Designing a minibinder against an oyster CARD protein

A site that mixes greasy and charged side chains poses a double problem: a binder must cover the nonpolar surface without burying polar groups that then lack a partner. The target here, a CARD domain-containing protein from Crassostrea gigas, offered such a site, mostly helical, with leucines and tyrosines among acidic and basic residues.

Target sequence: MALQEVQRGYLFMLEHIHEEAQLFGYLCRVCEAPFCDDEKKDMRDGKGYFKKKELLKRLISKGENACKEFLEKFKGFQNLFSQFQNAVQSVTNAGLSVALYRI

Starting minibinder, 77 residues: SKEAKRFILVAIRFAKKVLERLKKGYDSDYVKGYFDSAREVLKDVGIDFDEIRKGVNPYDYEDVKKLVKKLKKLLKQ

Structure prediction before any mutation:
């Protein structure tokens, strides 16, 4: 399920999603949370972890369809998406609860 | 504490980004940003980054290097 996949890949996305500016912009649009240019610059330099956390919590709260829509776009960024899938599998194999459940 | 270890590893990588920036003639905003990110990721697993970094000058390479070692010790608890 797309929701579960997003939840399991939560930590990976917190660390890496800003590395693809177009994908991060799409996340903002799906979450209806526009960012100004200053915020985008801050995220490039490791700032904005709180903003990424807020966005991902909002995506998850929007449910399965929003997560599915986001992951369809994410698939187009093949290198990062492949790494995301590896991270999701690693969480699954370890039997870990997704840290996002602690919101 | 398997979940916490994954978050601690991310925090370690953020602190290592600070080390990289200190070697390359950094902009102070970059150092601050990665320290803030390390704080927030550890907060997600109930670890007080500010207590661990107590006395660390984030613009001093040797201080941050010691901080990375302290964070790595958390992986062994």
């Amino acid at each position: 399920m797309a929701l579960q996949e997003v939840q399991r890949g939560y930590l990976f996305m917190l660390e890496h999603i800003h590395e693809e500016a177009q994908l991060f912009g799409y996340l903002c649009r799906v979450c209806e949370a526009p960012f100004c240019d200053d915020e985008k610059k801050d995220m490039r330099d490791g700032k904005g972890y709180f903003k990424k956390k807020e966005l991902l919590k909002r995506l998850i709260s929007k449910g399965e369809n929003a997560c599915k829509e986001f992951l369809e776009k994410f698939k187009g960024f093949q290198n990062l998406f492949s790494q995301f899938q590896n991270a999701v599998q690693s969480v699954t194999n370890a039997g870990l609860s997704v840290a996002l459940y602690r919101i | 504490s398997k979940e916490a270890k994954r978050f601690i590893l991310v925090a370690i990588r953020f602190a290592k980004k600070v080390l990289e920036r200190l070697k390359k003639g950094y902009d102070s905003d970059y150092v601050k940003g990665y320290f803030d990110s390390a704080r927030e990721v550890l907060k997600d697993v109930g670890i007080d980054f500010d207590e661990i970094r107590k006395g660390v000058n984030p613009y001093d390479y040797e201080d941050v290097k010691k901080l990375v070692k302290k964070l790595k010790k958390l992986l062994k608890q």

All structures and binding outcomes here were estimated by computation, and none was measured.

In the starting model, binder helix 1 lay against target L11, E15 and L96, while helix 2 ran along the target from D45 to K53. Each mutant was made from, and compared with, the best design so far, called the reference. Replacements always refer to the binder.

Mutant 1. The predicted effect of R13→L with Y34→I on binding was detrimental. R13, on helix 1, had formed a salt bridge with target E15, and Y34, on helix 2, had rested against target G46. The mutant had no reliable pose, so its contacts were unknown. Losing the charge, the flat ring or both may have been responsible.

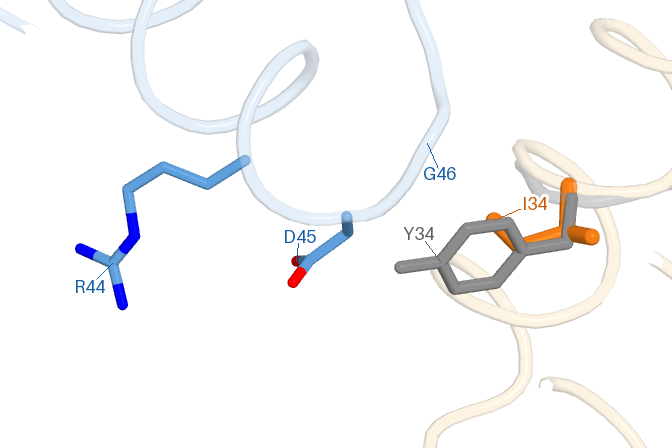
Y34→I overlaid on the reference pose, with the old side chain gray, the new one orange and target R44, D45 and G46 blue. Throughout, dashed lines are the polar contacts of just the one model drawn; the description keeps to bonds found in a majority of the models.

Mutant 2. Introducing E3→D and Y34→S gave a decline in predicted binding. E3, on helix 1, had touched target L96 and hydrogen-bonded to the backbone of target S97. Both replacements shortened a contacting side chain, perhaps putting its partners out of reach, but the model was too uncertain to show this.

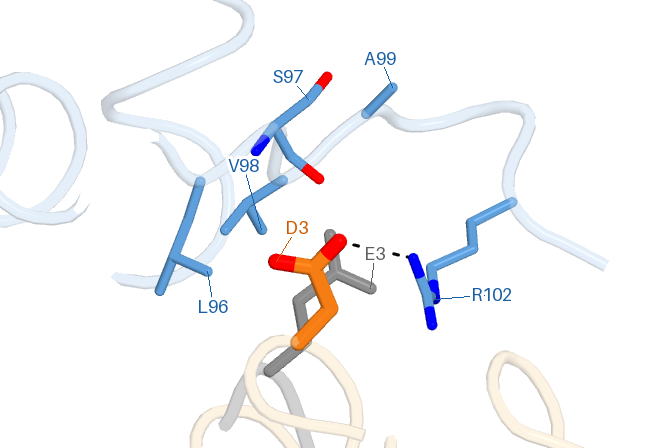
E3→D beside target L96, S97 and R102.

Mutant 3. With E3→V alone, the binder was predicted to bind more weakly than the reference. Valine's side chain cannot make the hydrogen bond to target S97, which may have mattered in this sequence. No dependable placement emerged to check the idea.

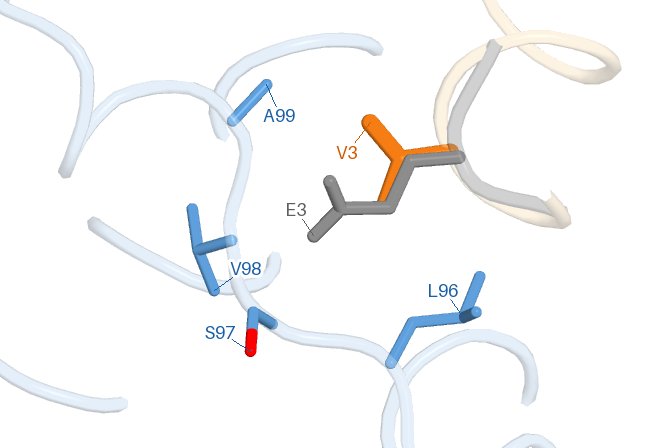
E3→V overlaid on the reference pose, near target L96 and S97.

Mutant 4. The computed effect of D29→S with D44→E, both on helix 2, was unfavorable. D29 had only grazed target K47, whereas D44 had made a hydrogen bond to target Y49 and a salt bridge to target K53. Glutamate keeps the charge but adds a carbon, possibly spoiling that geometry. The new contacts were unresolved, and D29→S could also have contributed.

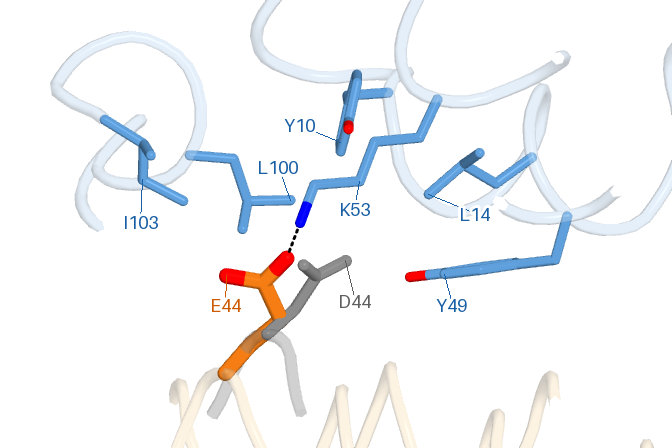
D44→E with target residues including Y49 and K53.

Mutant 5. Introducing R21→E and V45→I gave essentially no shift in predicted binding. Position 21, on helix 1, had no consistent target contact with either charge. On helix 2, I45 brushed target R102 where valine had lacked a steady partner, and binder D44 lost its hydrogen bond to target Y49. The starting design remained the reference.

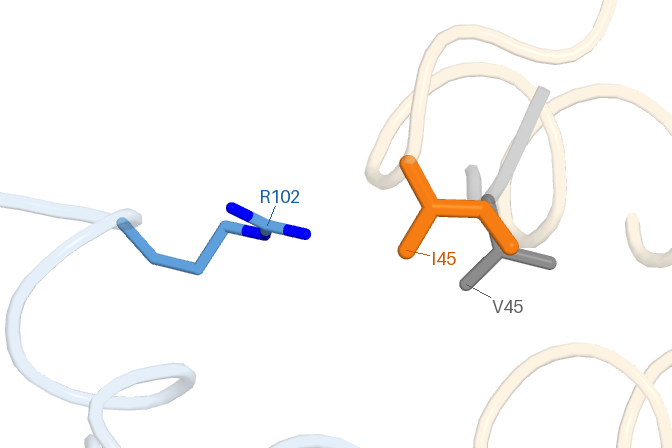
V45→I near target R102.

Mutant 6. Carrying R21→Y and V41→A, the binder was expected to bind more weakly than the reference, and it could not be placed with confidence. V41, on helix 2, had leaned on the ring of target Y49. Since R21 had no steady partner, trimming that nonpolar contact seemed the likelier cause, though it was not tested separately.

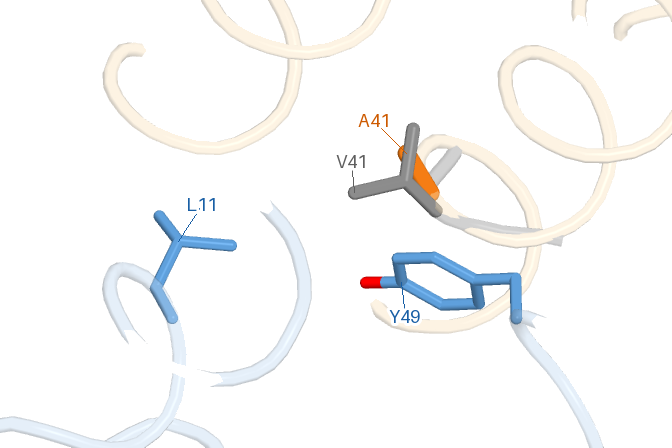
V41→A overlaid on the reference pose, with target L11 and Y49.

Mutant 7. The effect of S37→I on modelled binding was detrimental. This helix 2 serine had hydrogen-bonded to the backbone of G46 in a target loop. Isoleucine has no hydroxyl and needs more room, so it probably suited such a close approach poorly, although its position remained uncertain.

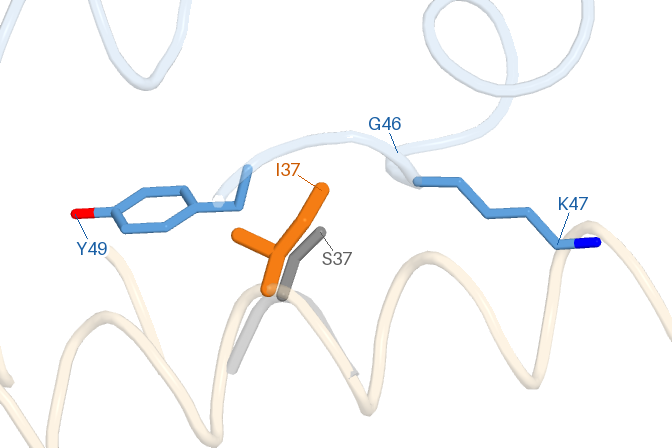
S37→I overlaid on the reference pose, beside target G46, K47 and Y49.

Mutant 8. Introducing K2→M and V10→H on helix 1 brought a decline in computed binding. K2 had lain against target L96, and V10 against target L11 and E15. A larger, polar histidine may have fitted badly in valine's place, but without a trustworthy structure neither replacement could be singled out.

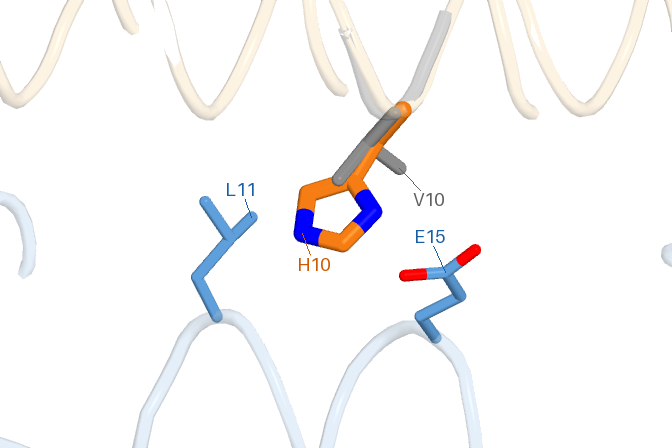
V10→H overlaid on the reference pose, with target L11 and E15.

Mutant 9. With E3→M and E40→A, the binder was predicted to bind less tightly than the reference. Methionine could not keep the side-chain hydrogen bond to target S97, and alanine removed most of the helix 2 side chain that had met target Y49. Either loss might explain the result, as the mutant's own contacts were undetermined.

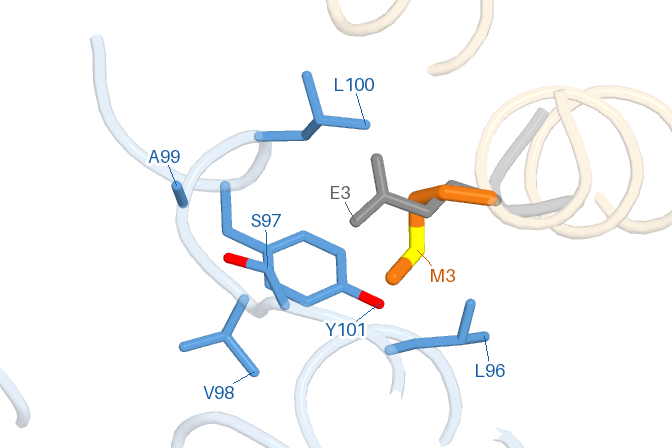
E3→M alongside target L96 through Y101.

Mutant 10. The predicted effect of G33→E with V41→M was unfavorable. G33, on helix 2, had lightly touched target D45, G46 and K47. Glutamate there could crowd the loop or repel the aspartate, while methionine might fit target Y49 less neatly than valine had. No convincing pose distinguished these possibilities.

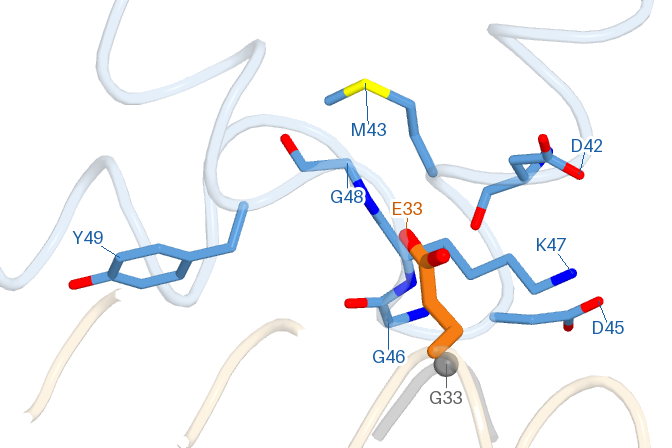
G33→E overlaid on the reference pose, with target residues including D45, G46 and K47.

Mutant 11. Introducing K2→F and F7→Y on helix 1 gave an improvement in predicted binding. F2 kept lysine's contact with target L96 and also reached target A94, plausibly because a ring suits that nonpolar patch. Y7 sat against target L11, as phenylalanine had. Binder R6 shifted onto target L11, giving up target L96 and its hydrogen bond to the side chain of target S90. The contributions could not be separated, and both replacements entered the reference.

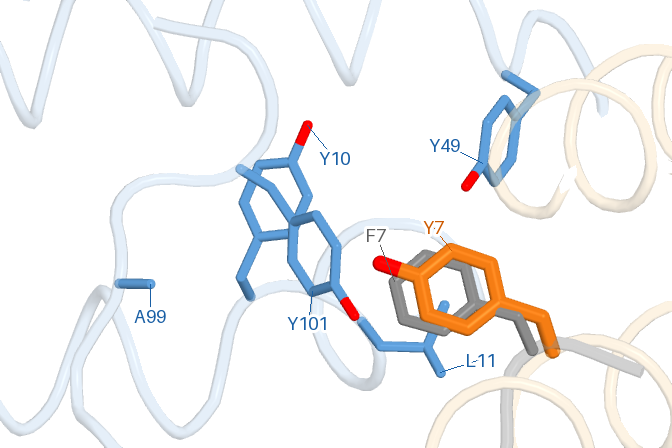
F7→Y with target Y10, L11, Y49, A99 and Y101.

Mutant 12. Carrying E40→M and V45→L, the binder was expected to bind far more weakly than the new reference, and no credible complex emerged. E40 had rested on target Y49, while V45 had lacked a steady partner in the starting model. Those contacts did not explain so large a drop.

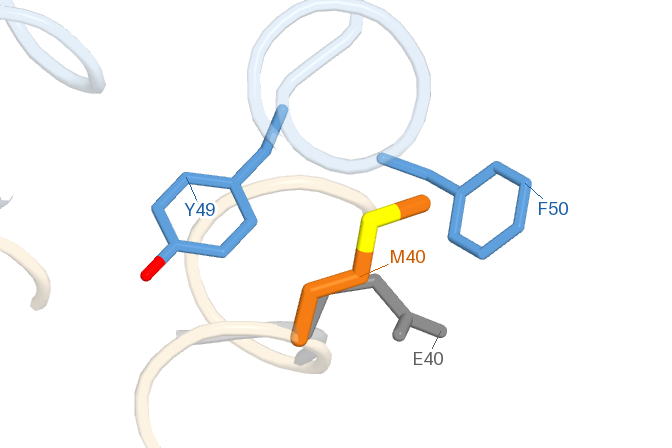
E40→M overlaid on the reference pose, near target Y49 and F50.

Mutant 13. The effect of E3→V, now alongside F2 and Y7, on predicted binding was strongly favorable. In this reference, E3 had hydrogen-bonded to target Y101. Valine instead nestled against target L96 and L100, a good chemical match for a small hydrophobic residue. Binder Y7 gained a hydrogen bond to the backbone of target L100, R6 left target L11 and regained its bond to target S90, and R13 added packing against target E15. The same replacement had lowered predicted binding in mutant 3, so its value evidently depended on F2, Y7 or both. It was carried forward.

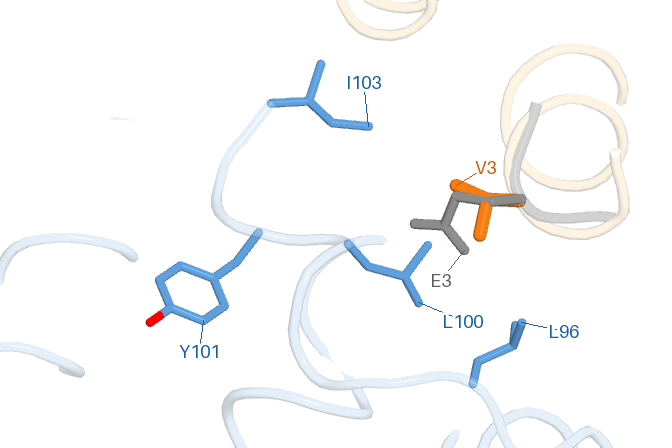
E3→V with target L96, L100, Y101 and I103.

Mutant 14. Introducing R13→N and D36→N brought an improvement in computed binding. N13 stayed against target E15, exchanging the salt bridge for a hydrogen bond, so a neutral amide apparently sufficed there. Position 36, on helix 2, had no stable target contact before or after, and binder Y7 lost its packing against target L100. The contacts gave no clear reason for the gain. Both replacements were kept.

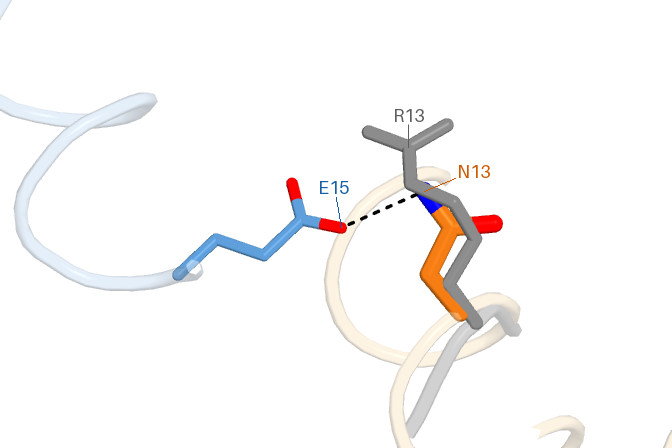
R13→N beside target E15.

Mutant 15. With V3→Y and Y30→L, the binder was predicted to bind far more weakly than the reference. V3 had fitted against target L100, whereas Y30, on helix 2, had only skimmed target R44 and D45. Tyrosine may have been too bulky at position 3, but the pose was unreliable and the two effects were inseparable.

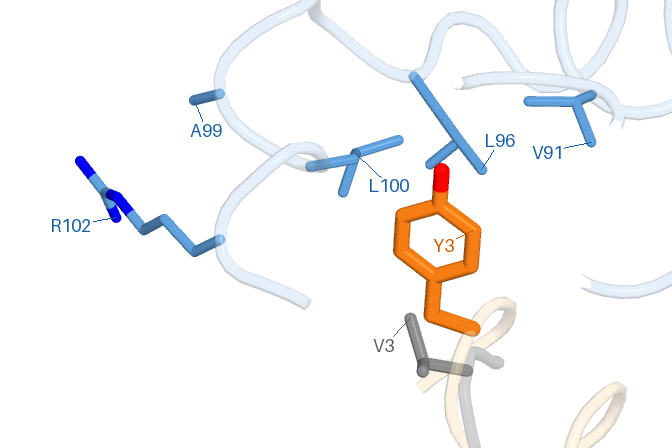
V3→Y with target V91, L96, A99, L100 and R102.

Mutant 16. The modelled effect of D44→V on binding was severely detrimental. Valine could supply neither the hydrogen bond to target Y49 nor the salt bridge to target K53, and the binder found no well-defined position. Because mutant 5 had lost the hydrogen bond at little predicted cost, the charge pairing was probably the more important.

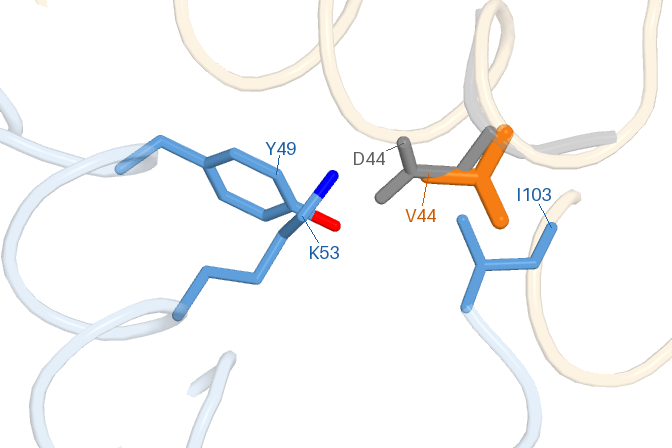
D44→V overlaid on the reference pose, with target Y49, K53 and I103.

Mutant 17. Introducing V10→I and Y30→D gave a steep decline in predicted binding. Isoleucine added bulk where valine had met target L11 and E15, and aspartate put a negative charge at a position near target D45. Crowding and repulsion were both plausible, but the uncertain structure confirmed neither.

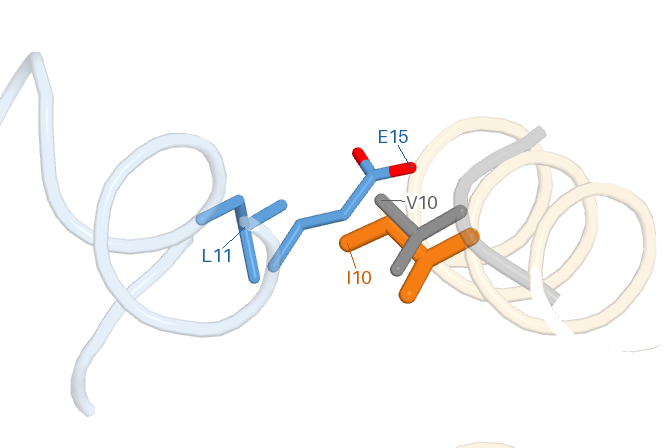
V10→I beside target L11 and E15.

The best design overall was mutant 14, which carried K2→F, E3→V, F7→Y, R13→N and D36→N. Its interface was modelled with confidence, and it was predicted to bind far better than the starting design.

Final sequence: SFVAKRYILVAINFAKKVLERLKKGYDSDYVKGYFNSAREVLKDVGIDFDEIRKGVNPYDYEDVKKLVKKLKKLLKQ

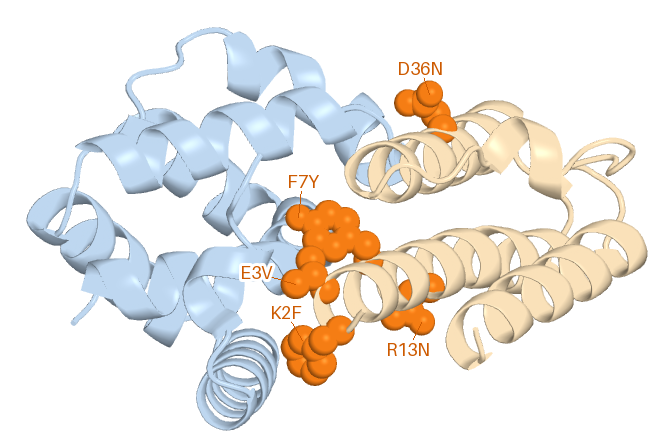
The whole final complex, with the target pale blue, the binder pale orange and the side chains that differ from the start as orange spheres.

On binder helix 1, the predictions favored nonpolar cover for target A94, L96 and L100, supplied by an aromatic F2 and a compact V3. Valine helped only once F2 and Y7 were present, with Y7 lying on target L11 and bonding to the target backbone. Binder R6 gave target S90 a hydrogen bond, while the small V10 and aromatic F14 lay against target E15. That acid was also met by a polar residue at binder position 13, with asparagine favored when introduced together with N36.

On helix 2, the predictions favored keeping a small hydrogen-bonding S37 at the target G46 backbone and an acidic D44 beside target K53 and Y49, each supported by a single replacement. The case for binder Y34 at the target loop, and for E40 and V41 against target Y49, rested on paired changes. The predictions argued against hydrophobic replacements at binder positions 37 and 44 and, less certainly, against extra bulk at 3 and 10 or new acids at 30 and 33, near target D45.